The target was the bacterial CRISPR-associated protein Cse2.

Target sequence: MEQTMTTAEVKPNKEQSFVRFVIERCKKDKGFAAKLRRADNPNTEYQSWEILGPWIDLENKFQRLPYAAIGSAISRAKLEANGNLSLGKAIAMAYAEKGKTEYSDQAKARLRRLLACNDVEEACRIIRPVLTLVQSKVSQPSDYAKLLSELRYFGEKTKTRWAKDFYGQRDAESKQGEGA

Starting minibinder sequence: SKEIEKLKKQLKELEKKAIDVIILILENEKEEEKLEELYNQAQIIRDDAADVEDELEDMDDDNKEGIKKSKKKIKKLNLEFADKRDKYITELDQ

Here is the predicted structure of the unmutated complex.
Amino acid sequence: MEQTMTTAEVKPNKEQSFVRFVIERCKKDKGFAAKLRRADNPNTEYQSWEILGPWIDLENKFQRLPYAAIGSAISRAKLEANGNLSLGKAIAMAYAEKGKTEYSDQAKARLRRLLACNDVEEACRIIRPVLTLVQSKVSQPSDYAKLLSELRYFGEKTKTRWAKDFYGQRDAESKQGEGA
Amino acid sequence: SKEIEKLKKQLKELEKKAIDVIILILENEKEEEKLEELYNQAQIIRDDAADVEDELEDMDDDNKEGIKKSKKKIKKLNLEFADKRDKYITELDQ
């Protein structure tokens, strides 16, 4: 009786639901994608408010700015589905050089800028060029739902997770393979 | 067709605008607030180009090489904008 709705509601949170929604709508509706693309630019953001308004409080920048940043990034990414690549790993991969396993000084500098952010407004501004480079350089799709949650609850835990993912603490599988 | 020709013209205008914004960024590379505004203007150009590219994706076009060249040039300019903004942000840490 209740299993279908209960099962779906138990698994996706609001951020996951938003990301799924915009991925599917961008595939089907070019006008929707065009409006959402404008969300992360102060000069054009009002065009996205009919899309974002049902999901968040537009007057609350701690809700609006993360949803705008991730929604606009998705509208540019042409995704089939949400991916599983964390931001920290994505940055490391975007600046990787062919044949090298060492993290570049450029990648470290980009991470440090994100870690130095004092609030979510700054983080959302700084992440824009990072996401452009990731989308251009990295074929594995990012986990936009996770990133949206990380920006919504931006703080020291978020920064620690980004750093851990960048420096490979979550990449124990690669090091185990090398040991063989 | 006339719609494809209109879209190609729009891409050419966006290419010209992108070059103009790059020049302005280079001329103002020490003016923090002006650079932020210029990067926001560059974003508008990127988004407009993406709209045109979306419309072209669904069209049956006999001149796919011309469209492919325009897409490649806009992609190159988009990466240049991202790179310049990335360097600008890096310099703020100094």

All structures and effects on binding described here were computed from models of the complex, and none was measured.

The first mutant had glutamate in place of Asp60, a loop residue with no stable target contact, and alanine in place of Leu79, which lay in helix 3 against target Ser136. It came out far ahead in the prediction and became the parent. Neither new residue held a contact, but the binder shifted, giving up its salt bridges to target Lys78 and bringing its Ile19 against target Thr132 and its Ile22 against target Pro129 and Thr132. The smaller side chain at position 79 may have let helix 1 settle there, although that mutation was not tested alone.

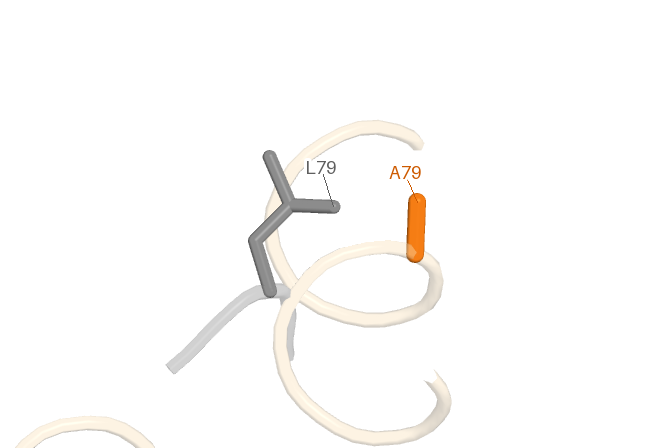
Alanine (orange) in place of Leu79 (gray), with the old binder laid onto the new pose and no target residue (otherwise blue) near enough to draw. The close-ups each come from a single predicted structure, whose polar contacts are dashed; only those that persist from model to model count as bonds in the text.

In helix 2, the next mutant carried serine in place of Glu36 and tryptophan in place of both Arg46 and Asp54. Glu36 had paired with target Arg128, Arg46 had touched target Arg76 and hydrogen-bonded to Thr132, and Asp54 had met target Lys30 and paired with Arg37. The prediction put it far behind. The tryptophans rested against the target, but these polar bonds disappeared, suggesting that bulk could not replace them.

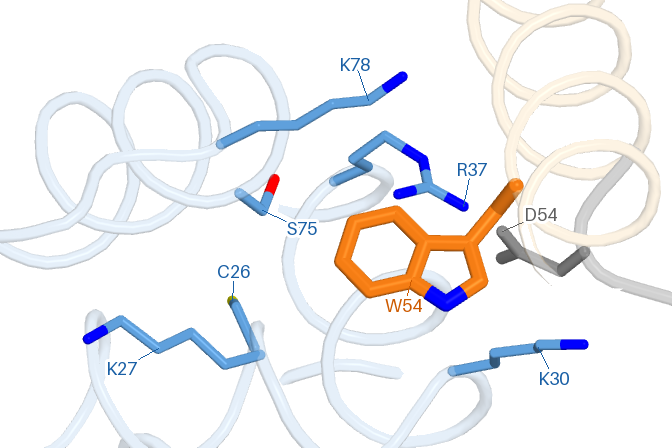
Tryptophan in place of Asp54, near target Lys30, Arg37 and Lys78.

Phenylalanine in place of Val21 was combined with aspartate in place of Glu29 and proline in place of Glu37. Val21, in helix 1, had no stable partner; Glu29, in a loop, had paired with target Arg110 and touched Arg113; Glu37, in helix 2, had hydrogen-bonded to target Asn43. This mutant came out ahead in the prediction and became the parent, with all three mutations. Asp29 kept the salt bridge, while Phe21 and Pro37 made no lasting contact. New packing of binder Glu27 against target Tyr95 and Gln106, and of binder Glu36 against target Arg125, may have supplied the gain.

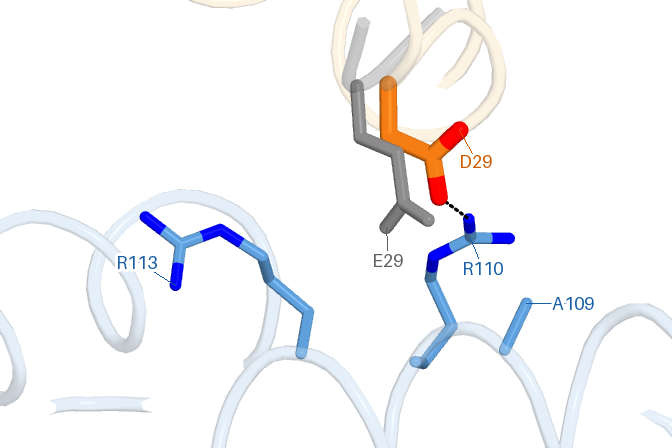
Aspartate in place of Glu29, near target Ala109, Arg110 and Arg113.

The fourth mutant had threonine in place of Ile19, lysine in place of Asn40 and tryptophan in place of Arg46. Ile19 and Arg46 had contacted target Thr132, while Asn40, in helix 2, had hydrogen-bonded to target Asn41 and Arg128. It fell far behind in the prediction. Thr19 only grazed the target, Trp46 lost the hydrogen bond to Thr132, and Lys40 lost the one to Arg128, plausibly because lysine cannot accept a hydrogen bond from arginine as an amide can.

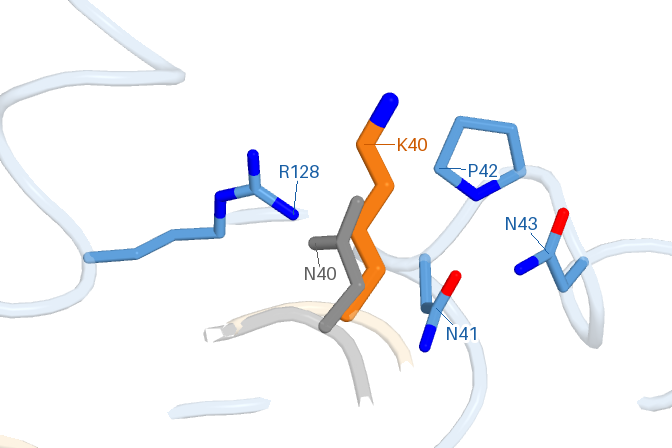
Lysine in place of Asn40, near target Asn41, Pro42 and Arg128.

Tryptophan in place of Glu32 and arginine in place of Glu36 altered the start of helix 2. Glu32 had bridged target Arg113 and Arg125, and Glu36 target Arg125 and Arg128. The mutant came out behind in the prediction. Trp32 lay against target Arg113, Ile126 and Pro129, while Arg36 brought a positive charge beside target Arg125. The added packing probably did not repay the lost salt bridges.

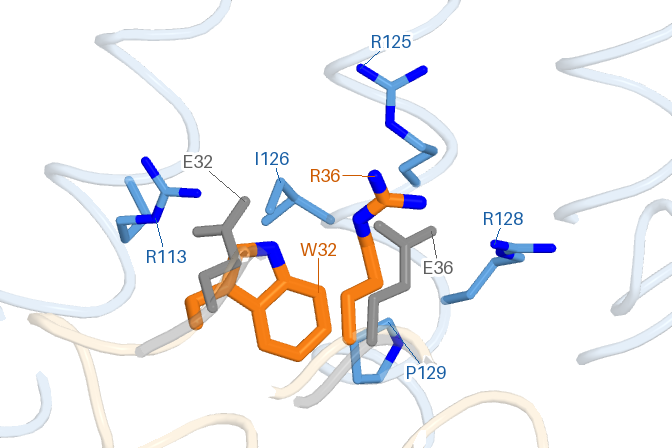
Tryptophan in place of Glu32 and arginine in place of Glu36, near target Arg113, Arg125 and Arg128.

Another helix 2 mutant had aspartate in place of Glu32, the partner of target Arg113 and Arg125, glutamate in place of Ile44, which had touched target Thr44, and lysine in place of Ala50, which had touched target Arg37. It came out about level in the prediction, and the parent was retained. These contacts all survived. Glu44 added a hydrogen bond to target Asn43, perhaps offset by the approach of Lys50 to the like charge of target Lys78.

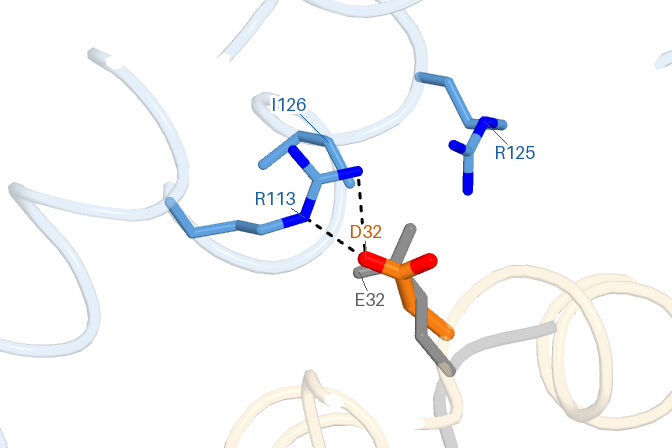
Aspartate in place of Glu32, near target Arg113, Arg125 and Ile126.

Next came glutamate in place of Leu26 and tryptophan in place of Tyr39. Leu26, in helix 1, had nestled among target Arg110, Pro129, Val130 and Leu133, and Tyr39, in helix 2, against target Arg128 and Pro129. The prediction left this mutant far behind. Trp39 kept the same partners, but Glu26 paired with target Arg113 and retained only Pro129 of the old site. A charge was probably ill suited to this largely hydrophobic patch.

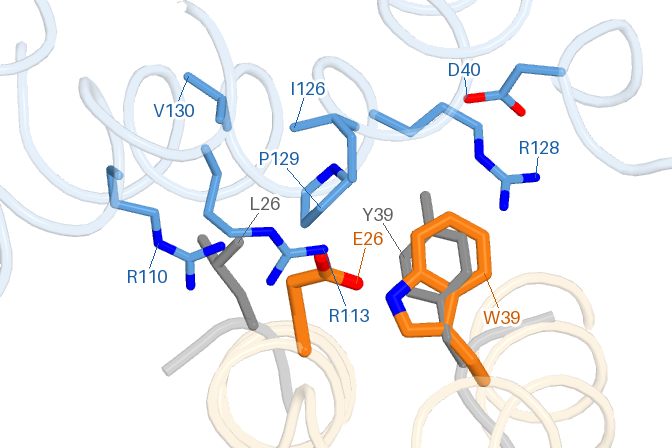
Glutamate in place of Leu26 and tryptophan in place of Tyr39, near target Arg113, Arg128 and Pro129.

The eighth mutant had lysine in place of Ile23, which had reached from helix 1 to target Leu133, and phenylalanine in place of Ala50, beside target Arg37. It finished behind the parent in the prediction. Those contacts persisted and Phe50 also met target Arg76, but binder Leu26 lost target Val130 and binder Glu27 its hydrogen bond to target Tyr95. Either mutation could have disturbed the seating of helix 1.

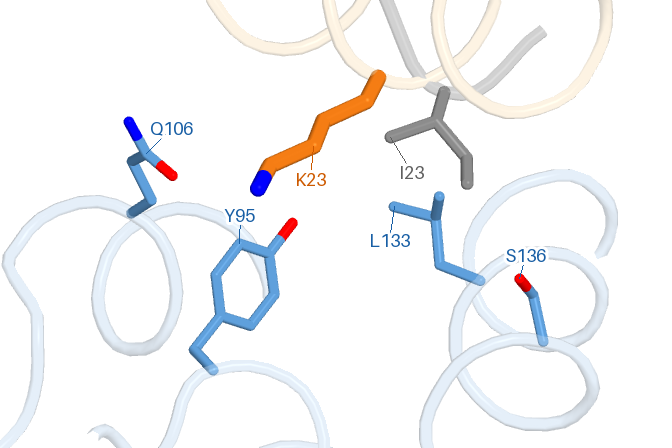
Lysine in place of Ile23, near target Tyr95, Leu133 and Ser136.

Glutamate in place of Asp48 and leucine in place of Glu57 changed helix 2 residues that had paired with target Arg38 and Lys30, respectively. In the prediction, the pair came out behind. Glu48 only brushed Arg38 and Leu57 had no stable partner. The lost salt bridges were the likely cause, and at position 48 keeping the charge was not enough to keep the bridge.

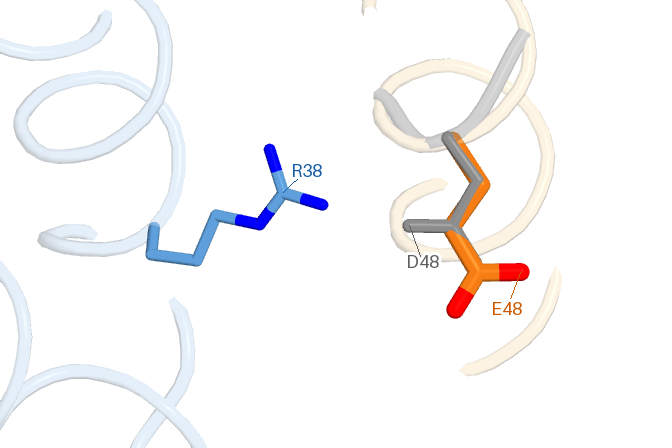
Glutamate in place of Asp48, near target Arg38.

The tenth mutant had valine back in place of Phe21, asparagine in place of the binder's loop residue Lys30, and glutamate in place of Ala50. Only Ala50 had held a contact, with target Arg37. This combination came out far behind in the prediction. The binder could not be placed reliably on the target, so no contacts were available to explain the result.

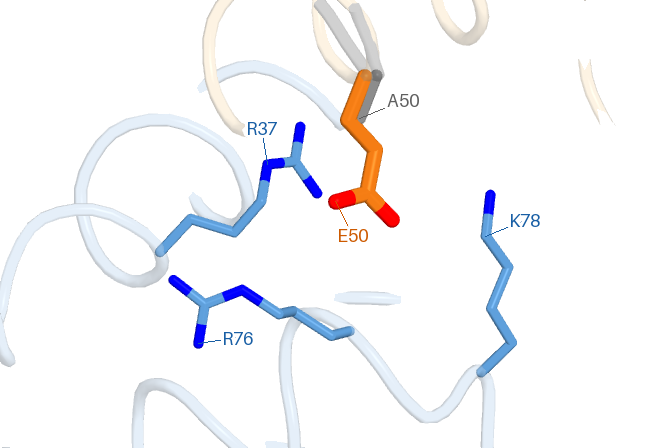
Glutamate in place of Ala50, shown with target Arg37, Arg76 and Lys78.

Helix 2 then received glutamate in place of Gln43, lysine in place of Asp54 and tryptophan in place of Glu57. Gln43 had touched target Arg76, while Asp54 and Glu57 had paired with target Arg37 and Lys30, respectively. The prediction placed the mutant behind. Glu43 formed salt bridges with target Arg76 and Arg128 but sat near the like charge of target Asp40. Binder positions 36, 54 and 57 lost their salt bridges, which probably outweighed the gain.

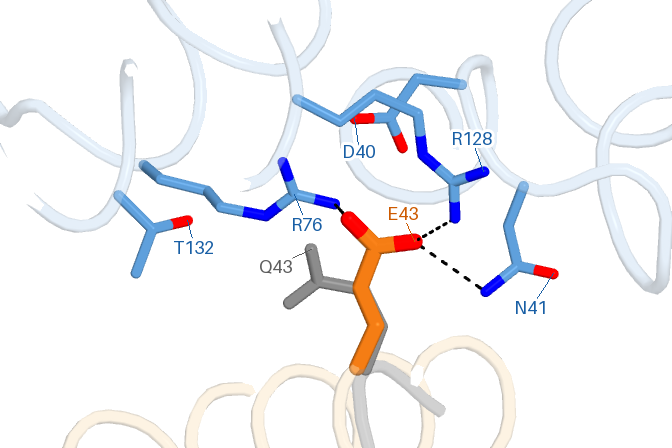
Glutamate in place of Gln43, near target Asp40, Arg76 and Arg128.

Arginine in place of Ile23 and leucine in place of Ala50 changed the residues facing target Leu133 and Arg37, respectively. This mutant fell behind in the prediction. Leu50 additionally reached target Arg76, while Arg23 stayed on Leu133 but approached target Lys137. Repulsion there may have contributed, as may the lost salt bridge between binder Glu32 and target Arg125.

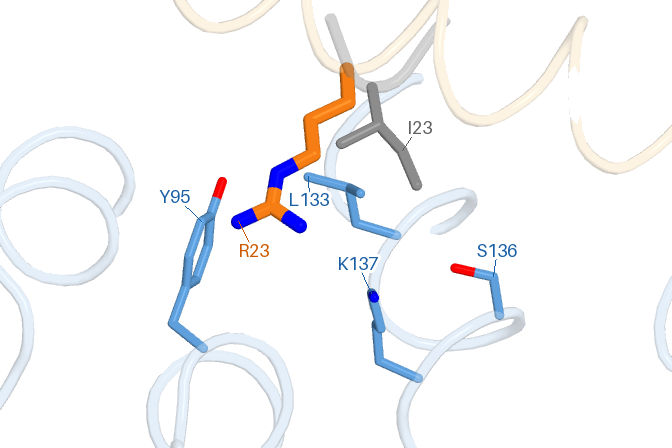
Arginine in place of Ile23, near target Leu133 and Lys137.

The thirteenth mutant had leucine in place of Ile23, aspartate in place of Glu32 and alanine in place of Asp47. Ile23 had touched target Leu133, Glu32 had bridged target Arg113 and Arg125, and Asp47, in helix 2, had touched target Arg37 and paired with Arg76. It came out behind in the prediction. Leu23 and Asp32 preserved the old contacts, whereas Ala47 merely rested against target Arg38. Losing the salt bridge to Arg76 was a plausible cause, though it was not isolated.

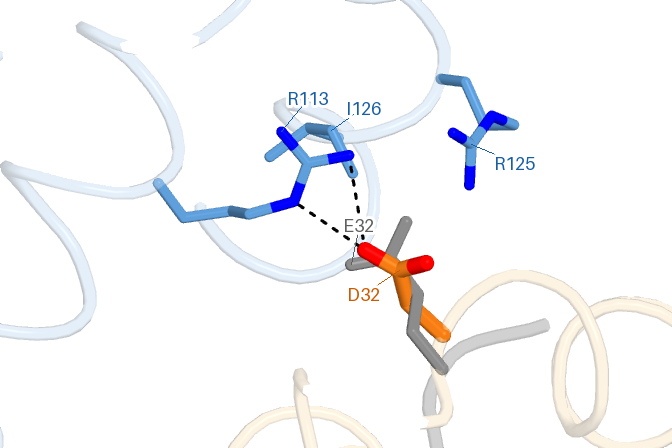
Aspartate in place of Glu32, beside target Arg113, Arg125 and Ile126.

Another mutant carried lysine in place of both Glu27 and Asp29, and tyrosine in place of Arg85. Glu27, in helix 1, had hydrogen-bonded to target Tyr95, Asp29 had paired with target Arg110, and Arg85, in helix 3, had no stable partner. It landed far behind in the prediction. The lysines only skimmed the target, Tyr85 held no contact, and binder Leu26 lost target Val130 and Leu133. The acids had probably helped anchor this end of helix 1.

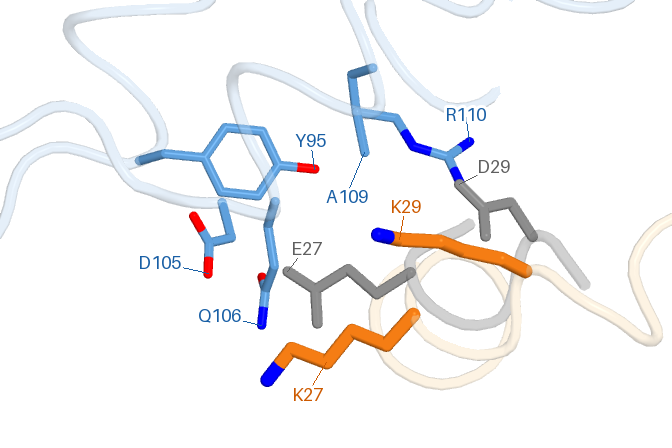
Lysine in place of both Glu27 and Asp29, near target Tyr95, Gln106 and Arg110.

Valine in place of Leu26, on the hydrophobic patch, was combined with phenylalanine in place of Asp51, which had bridged target Arg37 and Arg38 from helix 2. The prediction put this mutant far behind the parent. Val26 touched target Pro129 and made a backbone hydrogen bond with Arg110, but no longer reached Val130 or Leu133. Phe51 met only target Ala34. Shorter reach and lost charge pairing may both have mattered.

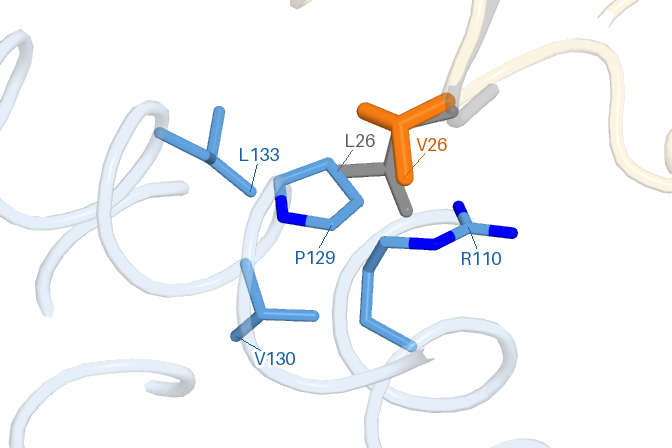
Valine in place of Leu26, near target Arg110, Pro129, Val130 and Leu133.

The sixteenth mutant had tryptophan in place of Tyr39, tyrosine in place of Asp54 and aspartate in place of Glu57. Tyr39 had lain against target Arg128 and Pro129, and the acids had paired with target Arg37 and Lys30, respectively. It came out behind in the prediction. Trp39 and Asp57 kept the same partners, but Tyr54 lost the salt bridge to Arg37. That loss may have contributed, even though binder Asp47 gained a bridge to the same arginine.

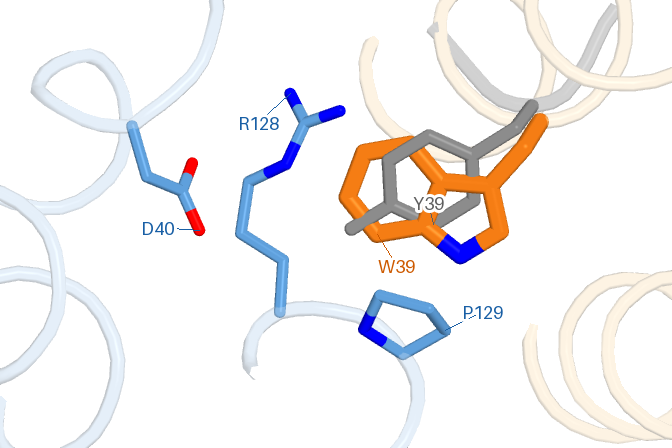
Tryptophan in place of Tyr39, near target Asp40, Arg128 and Pro129.

The best design was therefore the third mutant, which came out far ahead of the start in the prediction and had a confidently modelled interface. It carried phenylalanine in place of Val21, aspartate in place of Glu29, proline in place of Glu37, glutamate in place of Asp60 and alanine in place of Leu79.

Final sequence: SKEIEKLKKQLKELEKKAIDFIILILENDKEEEKLEPLYNQAQIIRDDAADVEDELEDMEDDNKEGIKKSKKKIKKLNAEFADKRDKYITELDQ

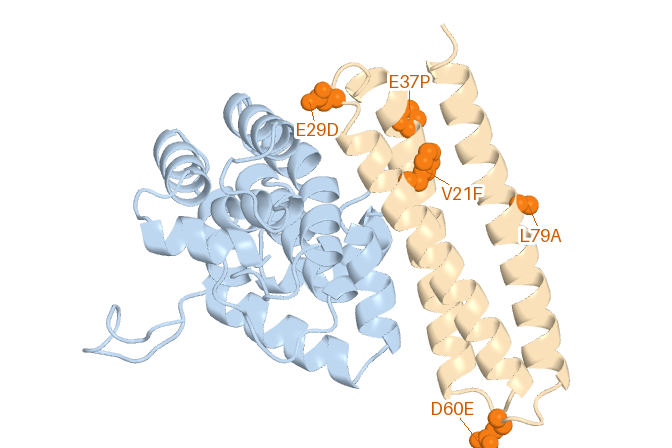
The final complex, with the target pale blue, the binder pale orange and side chains that differ from the start as orange spheres.

Overall, the predictions favored a binder that combined hydrophobic packing with many acidic side chains. Binder Ile19, Ile22, Ile23, Leu26 and Tyr39 covered the target patch around Pro129, Val130, Thr132 and Leu133, in a pose that appeared together with the small Ala79. Binder Asp29, Glu32 and Glu36 met target Arg110, Arg113, Arg125 and Arg128, while binder Asp47, Asp48, Asp51, Asp54, Glu57 and Asp58 met target Lys30, Arg37, Arg38 and Arg76. Binder Glu27, Asn40 and Arg46 supplied hydrogen bonds. The predictions disfavored charging or shortening the hydrophobic residues of helix 1 and exchanging interface acids for basic or nonpolar residues, and added bulk at positions 39, 46 and 50 brought no evident benefit. Because every mutant combined mutations, these preferences remained inferences at any single position.